Mutating a nanobody against a Vibrio ishigakensis response regulator receiver

The target, a response regulator receiver from Vibrio ishigakensis: MSKQGHTILVVDDAPANIRLITSYLKNQYRVLAATSGESALQIIKKQNTDLVLLDINMPGMNGFETCERIKSTPESQSLPVILISSSVDEDSVKKSSTVGASYCLQKPLVGEDLLTNIENLLSNK

The starting binder, a 122-residue nanobody: QVQLQESGGGLVQAGGSLRLSCAAAGRTSNIRFMGWFRQAPGKEREFVGTMKLKSGDTYYADSVKGRFIISRDNAKNTVYLQMNSLKPEDTAVYYCAALARLGNTNFFEFYWGQGTQVTVSS

Predicted starting complex, target first:
């Protein structure tokens, strides 16, 4: 089943985090995964994705840089990006807005909240 | 969901002052930060400053520190930007922005006003 054709890309450098998030989403969505910002950009370029869950703290290209690349590329600039962070502070306001993110998710993740908000975001797109 | 309405923009001579207002409506109790961004012609939108509404703590871009002051009126759900010692390089469209929690979840969404023009003439 196509899950109404919706595919979620999960980006996190820790495989355990990817497995956790996937366990919340796999019954409702097609889930793709990347362990780096660089590989996430390659997946977005090559495959249809409808929404990106993007961890901020990654070595090398972090989540802010990855989001900036997504939003500065015409083919992906409309792709919804949810930044995942341990905290939501003034730095989040400055950096998330500067790179074009419209949504932030503060840890810890709650599976039902995640599903509900993804469904709402996809219904508006 | 939150709606933001700016007011107070206009034309002012260098060295002058203006006060911008941003009134919030809707689920205003969910707003964690309210603040200001600006966009000059041909440039990218830049951060001006923000206030954490719970504490009242304010944070500013270096380019405006000491000249711009963010304050609030809790009774009216309104945040202000007092702009003093204005320079021609402060000319921009000023946007009110809010970061608000979505319901009782850990999700936060950014909300934006329509913008108000500030023009500083030399």
């Amino acid at each position: 089943m196509s899950k109404q054709g919706h595919t979620i890309l999960v980006v996190d450098d820790a495989p355990a985090n990817i497995r956790l998030i996937t366990s919340y989403l796999k019954n409702q969505y097609r889930v793709l995964a990347a362990t780096s910002g660089e590989s996430a950009l390659q997946i977005i370029k090559k495959q249809n994705t409808d929404l990106v869950l993007l961890d901020i703290n990654m070595p090398g290209m972090n989540g802010f840089e990855t989001c900036e690349r997504i939003k500065s590329t015409p083919e992906s600039q409309s792709l919804p990006v949810i930044l995942i962070s341990s905290s939501v502070d003034e730095d989040s306001v400055k950096k998330s807005s500067t790179v074009g993110a419209s949504y932030c998710l503060q840890k810890p993740l709650v599976g039902e909240d995640l599903l509900t908000n993804i469904e709402n975001l996809l219904s508006n797109k | 969901q939150v709606q933001l309405q700016e007011s107070g923009g206009g034309l002012v001579q260098a060295g002058g002052s203006l006060r911008l207002s941003c009134a919030a409506a809707g689920r205003t109790s969910n707003i964690r930060f309210m603040g200001w961004f600006r966009q000059a012609p041909g440039k990218e939108r830049e951060f001006v400053g923000t206030m954490k509404l719970k504490s009242g703590d304010t944070y500013y871009a270096d380019s405006v520190k000491g000249r711009f002051i963010i304050s609030r009126d809790n009774a009216k759900n309104t945040v202000y930007l007092q702009m003093n010692s204005l320079k021609p390089e402060d000319t921009a469209v000023y946007y009110c922005a809010a970061l608000a929690r979505l319901g009782n979840t850990n999700f936060f969404e950014f909300y934006w006003g329509q913008g108000t023009q500030v023009t500083v003439s030399s």

The site spans a target helix carrying Val93, a strand from Tyr103 to Gln106, and a second helix carrying Leu114 and Asn117. The binder's CDR3 loop pairs with the strand through backbone hydrogen bonds, while its Phe33, Phe37, Thr50 and Leu99 surround target Val93.

Numbering is sequential along each chain and follows no antibody scheme. Every mutation is in the binder and is made on the baseline, the best design so far. All structures and outcomes here are computed predictions, untested by experiment.

Round 1. With threonine 105 to serine and glutamate 109 to arginine, is the binder predicted to bind more tightly than the starting design?

Result. Yes, modelled binding is tighter, and both mutations enter the baseline. Position 105 still touches target Asp113 and position 109 still rests against target Tyr103, which binder Leu102 now reaches too. Arginine may suit that aromatic ring better than glutamate, but neither mutation is tested alone.

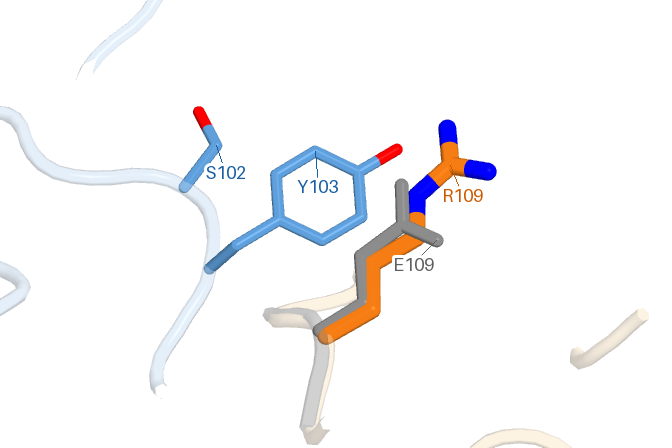
Glutamate 109 to arginine beside target Ser102 and Tyr103, with the old side chain gray, the new one orange and target residues blue. Here and below, any dashes link polar atoms that lie close in one sampled model; the discussion ignores those that don't recur across predictions.

Round 2. Up, down or flat: where does predicted binding go with leucine 102 to tyrosine, phenylalanine 107 to tryptophan and phenylalanine 108 to tyrosine?

Result. Down. Binder Trp107 keeps the contacts with target Ile82, Leu105, Leu114 and Asn117, adding Tyr103 and Ile118. Binder Tyr102 reaches target Asn117, and binder Tyr108 hydrogen-bonds to target Gln106. These added contacts do not explain the decline.

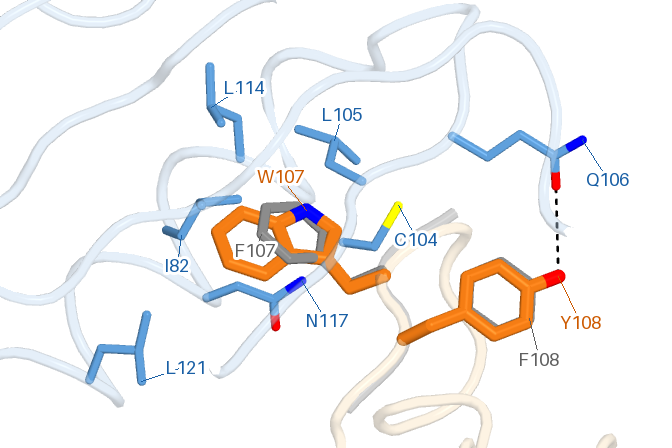
Phenylalanine 107 to tryptophan and phenylalanine 108 to tyrosine, with target Ile82, Leu105, Gln106 and Leu114.

Round 3. Do phenylalanine 33 to lysine and phenylalanine 110 to tryptophan make a better predicted binder than the baseline?

Result. No, a far poorer one, with no reliable placement on the target. In the baseline, binder Phe33 lies against target Asp89, Glu90 and Val93, and binder Phe110 against target Val93, Ser96 and Ser102. Either charge or extra bulk could disturb this packing.

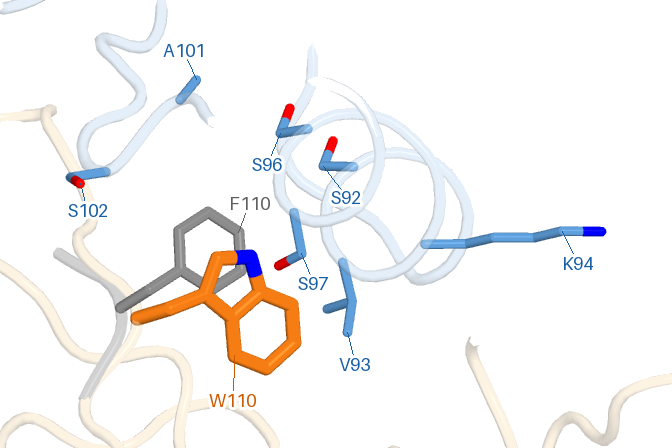
Phenylalanine 110 to tryptophan, overlaid on the baseline pose, near target Val93, Ser96 and Ser102.

Round 4. Is predicted binding lost with phenylalanine 108 to glycine and arginine 109 to isoleucine?

Result. Yes, it declines sharply, and the complex becomes uncertain. Glycine removes the ring that covers target Val88 and may loosen the backbone that pairs with target Cys104. Isoleucine replaces the arginine beside target Tyr103, so either change could be responsible.

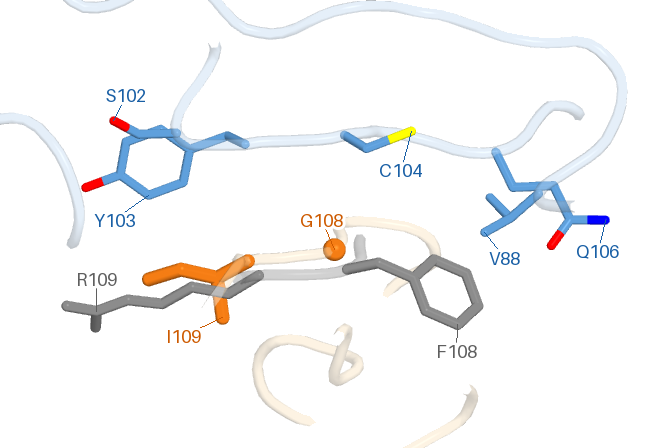
Phenylalanine 108 to glycine and arginine 109 to isoleucine, with target Val88, Tyr103 and Cys104.

Round 5. How does a variant with arginine 32 to threonine, tyrosine 59 to arginine and leucine 99 to lysine bind compared with the baseline?

Result. It is predicted to bind far more weakly, without a dependable pose. Beforehand, binder Arg32 only grazes the target, binder Tyr59 touches target Glu90, and binder Leu99 meets target Val93. Burying a charged lysine beside that valine is a plausible cost.

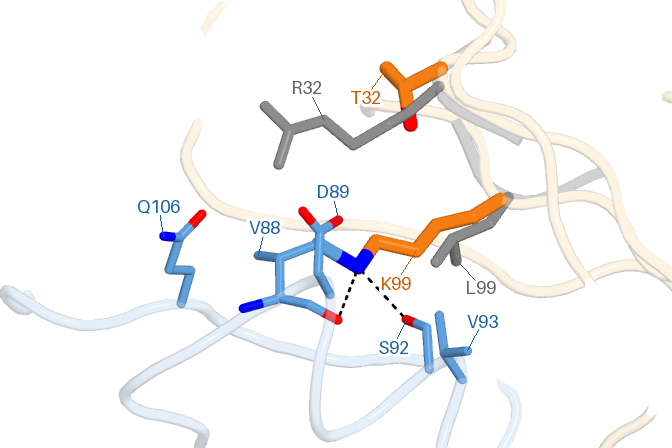
Leucine 99 to lysine and arginine 32 to threonine, with target Val88, Val93 and Gln106.

Round 6. Is binding expected to tighten with arginine 32 to tyrosine, leucine 102 to threonine and phenylalanine 108 to threonine?

Result. No, predicted binding is much weaker. Binder Thr108 hydrogen-bonds to target Cys104 but leaves target Val88, which binder Tyr32, Phe33 and Leu99 now touch. Binder Thr102 gives up target Tyr103, and binder Phe110 loses its backbone bond to target Ser102. The new contacts apparently cannot make up for these losses.

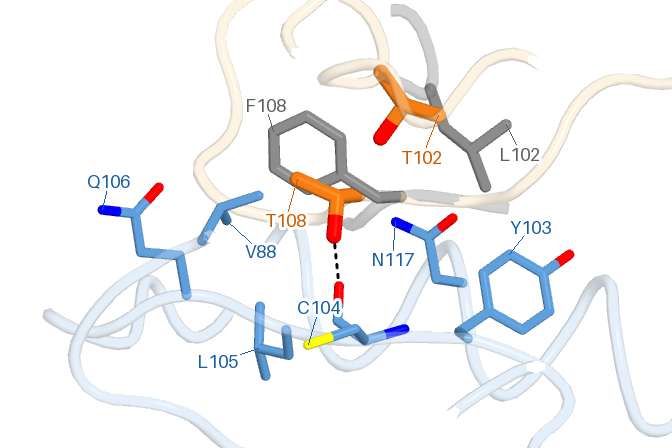
Phenylalanine 108 to threonine and leucine 102 to threonine, with target Val88, Tyr103 and Cys104.

Round 7. Do arginine 32 to phenylalanine, tyrosine 59 to asparagine and asparagine 106 to serine leave computed binding up, down or flat?

Result. Down. The side chain of binder Asn106 hydrogen-bonds to the target backbone at Gln106 and Pro108, whereas the shorter serine misses Pro108, which may matter. Binder Asn59 still meets target Glu90 and binder Phe32 finds no lasting partner. Elsewhere, binder Phe37 and Thr50 slip off target Val93.

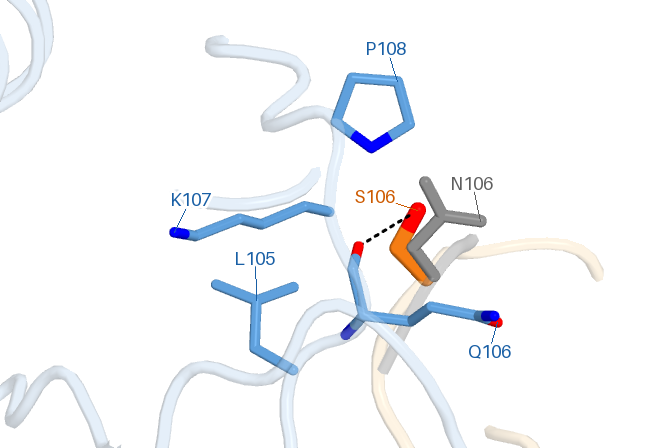
Asparagine 106 to serine beside target Gln106, Lys107 and Pro108.

Round 8. Is the version with threonine 50 to tyrosine, asparagine 106 to methionine and phenylalanine 107 to leucine a better binder?

Result. No, it is predicted to be poorer. Binder Met106 keeps the backbone pairing with target Gln106, but its side chain cannot donate hydrogen bonds. Binder Leu107 trades target Leu114 for Tyr103. Although binder Tyr50 bonds to the backbone of target Glu90, binder Phe37 and Phe110 lose target Val93, perhaps through crowding.

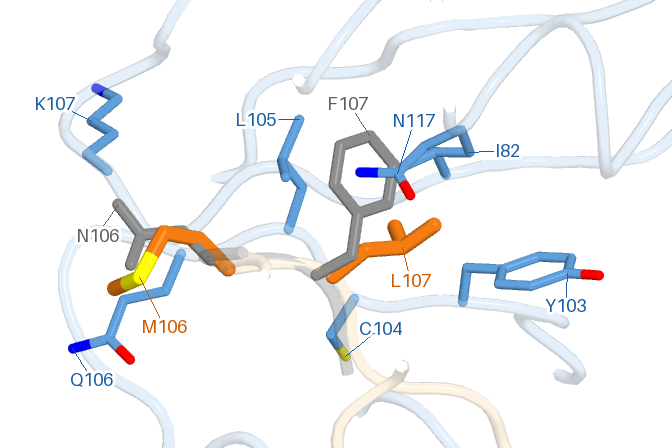
Phenylalanine 107 to leucine and asparagine 106 to methionine, with target Ile82, Leu105 and Gln106.

Round 9. Is modelled binding lost with phenylalanine 33 to leucine, tyrosine 59 to histidine and phenylalanine 108 to threonine?

Result. Yes, it falls steeply, and no trustworthy complex emerges. The replaced rings together cover target Val88, Asp89, Glu90 and Val93, and smaller side chains probably cover that surface less well.

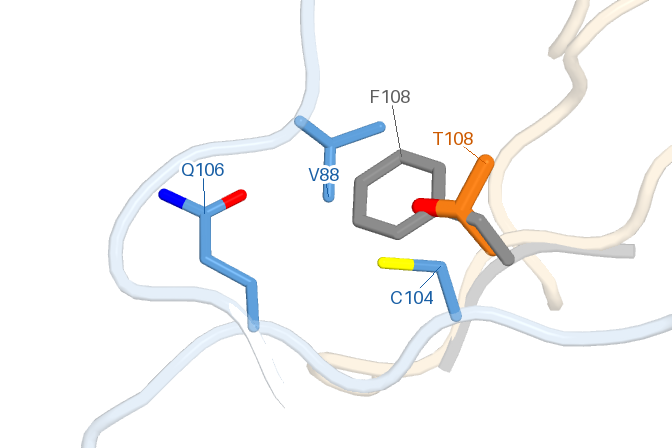
Phenylalanine 108 to threonine near target Val88, Cys104 and Gln106.

Round 10. How does binding compare with the baseline after tyrosine 59 to phenylalanine and asparagine 106 to aspartate?

Result. It is predicted to be weaker. Binder Phe59 keeps the contact with target Glu90, but binder Asp106 loses the side-chain bonds to the target backbone at Gln106 and Pro108. Aspartate has asparagine's shape without its donor group, which suggests that hydrogen-bond donation matters here.

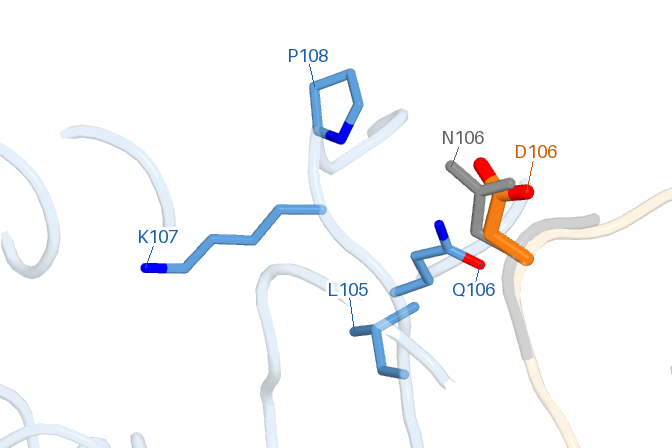
Asparagine 106 to aspartate beside target Gln106 and Pro108.

Round 11. Does the binder hold more tightly with phenylalanine 33 to arginine, phenylalanine 107 to tyrosine and phenylalanine 110 to isoleucine?

Result. No, computed binding is far weaker and the pose is uncertain. Rings that meet target Val93 are replaced, one by a charged group, and a hydroxyl is added to the ring facing nonpolar target Ile82 and Leu105. Their separate costs are unknown.

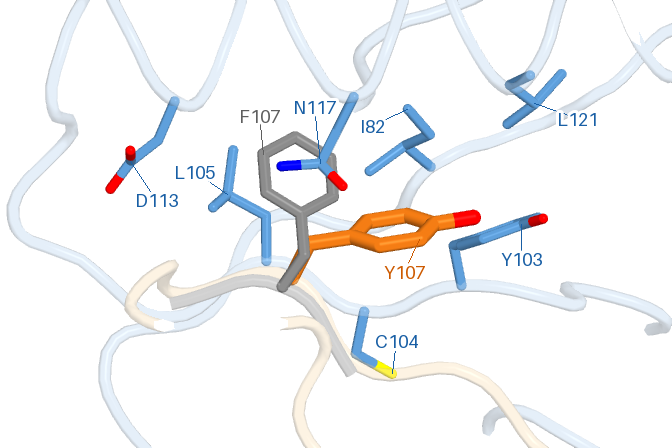
Phenylalanine 107 to tyrosine, overlaid on the baseline pose, near target Ile82, Leu105 and Asn117.

Round 12. Up, down or flat: how do arginine 32 to alanine and asparagine 106 to arginine affect predicted binding?

Result. Flat, so the baseline stays. Binder Arg106 bonds to the target backbone at Gln106 and Lys107, consistent with a need for a donor with enough reach. It also bonds to target Asp113, which now touches binder Phe107 instead of Ser105. Binder Ala32 gives up only glancing contacts.

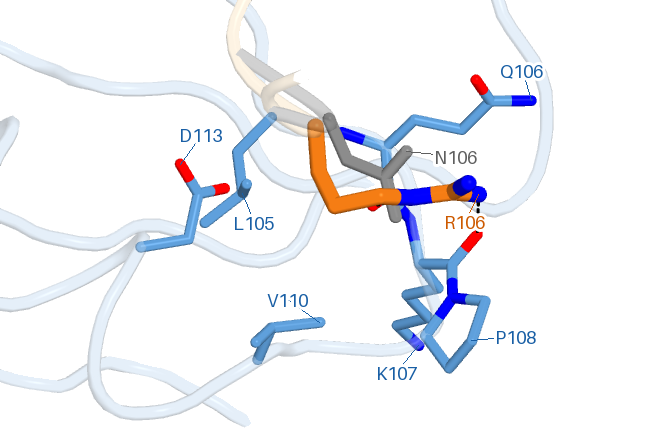
Asparagine 106 to arginine with target Gln106, Lys107 and Asp113.

Round 13. Do methionine 34 to valine, leucine 99 to methionine and phenylalanine 110 to leucine make a better binder?

Result. Yes, it is the better predicted binder and becomes the baseline. Binder Met99 touches target Ser92 as well as Val93. Binder Leu110 trades target Val93 for Ser97 while keeping its backbone bond to target Ser102. Binder Phe33 gains target Val88 and binder Phe37 gains target Lys94, while position 34 stays out of steady contact. The mutations together may let the helix settle more snugly.

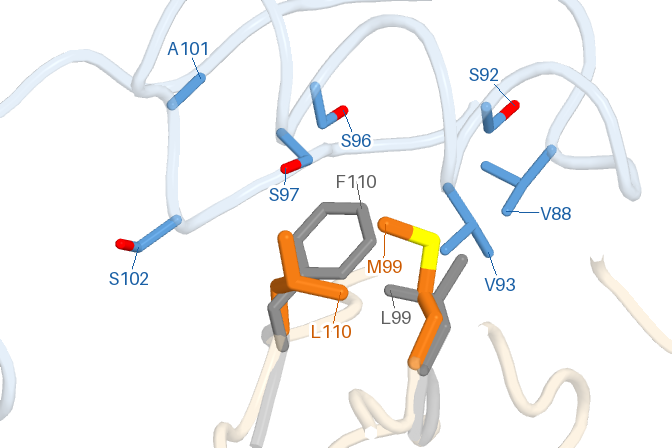
Phenylalanine 110 to leucine and leucine 99 to methionine, with target Ser92, Val93, Ser96 and Ser97.

Round 14. Is computed binding lost with phenylalanine 33 to lysine and serine 105 to histidine?

Result. Yes, it drops greatly, leaving no convincing pose. Lysine probably cannot replace a ring spread over target Val88, Asp89, Glu90 and Val93, despite the acidic neighbours. Histidine's effect near target Asp113 cannot be separated out.

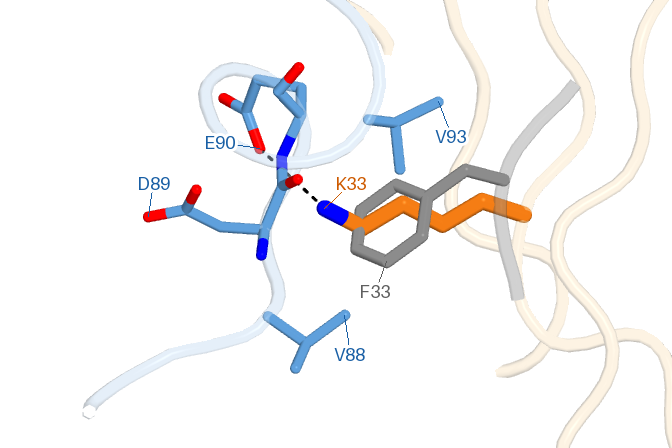
Phenylalanine 33 to lysine with target Val88, Asp89, Glu90 and Val93.

Round 15. How does a variant with asparagine 106 to serine and arginine 109 to valine compare with the baseline?

Result. It is expected to bind far more weakly and cannot be placed reliably. In the baseline, binder Arg109 both rests on and hydrogen-bonds to target Tyr103. Valine's side chain cannot form that bond, and shortening binder Asn106 may add to the loss.

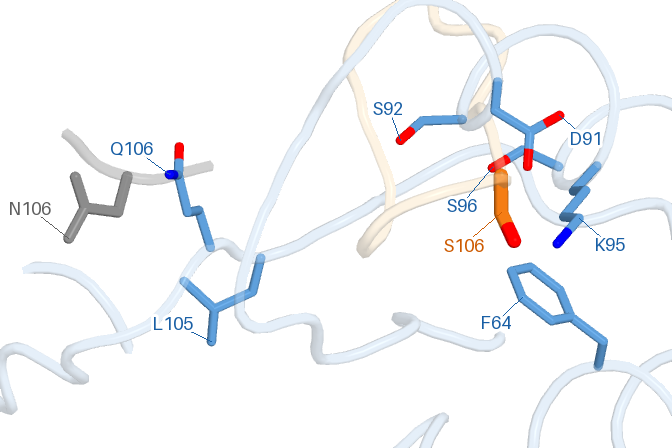
Asparagine 106 to serine, overlaid on the baseline pose, with target residues including Ser92, Leu105 and Gln106.

Round 16. Is binding tighter with arginine 109 to glutamate and leucine 110 to tyrosine?

Result. No, modelled binding is much weaker. Binder Glu109 still touches and bonds to target Tyr103. Binder Tyr110 gains a hydrogen bond to target Ser96 but loses the backbone bond to target Ser102, and binder Phe37 and Thr50 leave target Val93. The tyrosine may be wedging the surfaces apart, though the charge reversal could contribute.

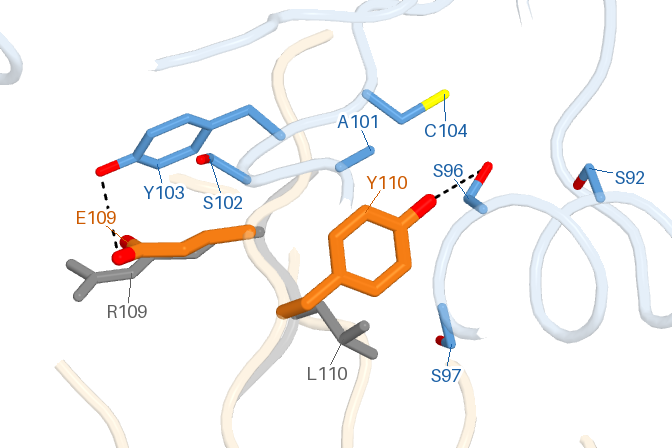
Leucine 110 to tyrosine and arginine 109 to glutamate, with target Ser96, Ser102 and Tyr103.

Round 17. Is predicted binding up, down or flat with glycine 35 to leucine, threonine 50 to tyrosine and tyrosine 59 to threonine?

Result. Down. Binder Leu35 settles against target Val93, but binder Tyr50 shifts to target Glu90. Binder Phe37 loses target Val93 and Lys94, and binder Phe33 loses target Val88, which suggests crowding. Binder Glu44 also nears the like-charged target Glu68. Position 59 has no lasting contact before or after.

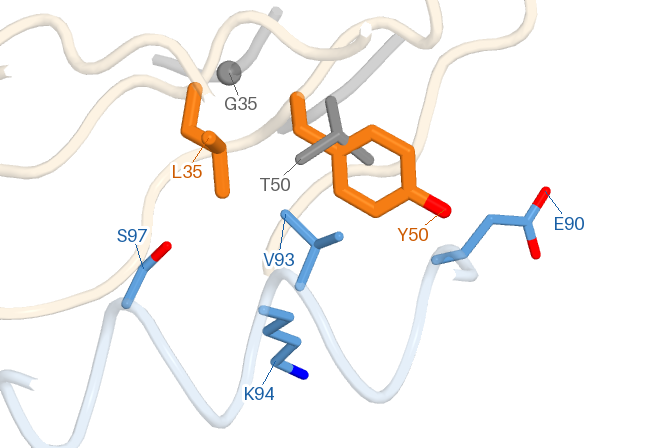
Threonine 50 to tyrosine and glycine 35 to leucine, with target Glu90, Val93 and Lys94.

The best design combines rounds 1 and 13, carrying Val34, Met99, Ser105, Arg109 and Leu110. It is predicted to bind better than the start, and its interface is confidently modelled.

Its sequence: QVQLQESGGGLVQAGGSLRLSCAAAGRTSNIRFVGWFRQAPGKEREFVGTMKLKSGDTYYADSVKGRFIISRDNAKNTVYLQMNSLKPEDTAVYYCAAMARLGNSNFFRLYWGQGTQVTVSS

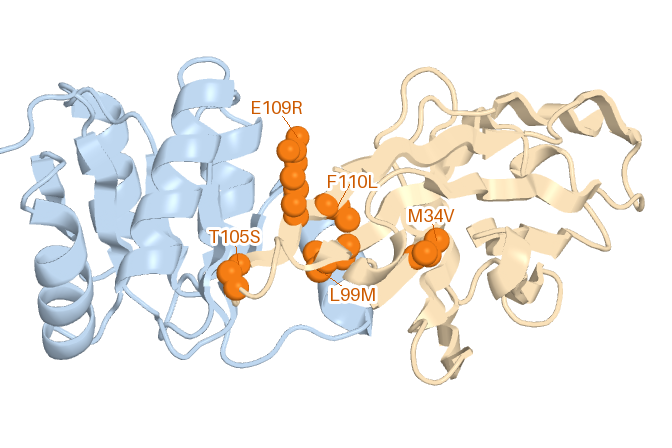
The whole final complex, with the target pale blue, the binder pale orange and side chains that differ from the start as orange spheres.

Against this target, the predictions favor a CDR3 whose positions 106, 108 and 110 pair with the target backbone at Gln106, Cys104 and Ser102. Binder position 106 does best with a donor of sufficient reach, asparagine or arginine. Phenylalanine is favored at 107, against target Ile82, Leu105 and Leu114, and at 108, over target Val88. Binder Leu102 and Arg109 suit target Tyr103.

Along the target's Val93 helix, the predictions favor close, largely nonpolar packing from binder Phe33, Phe37, Met99 and Leu110, with small residues at 35 and 50. They argue against charge at binder positions 33 or 99, small side chains at 108, and tyrosine or tryptophan at 107 or 110. Because the mutations come in groups, each preference remains an inference.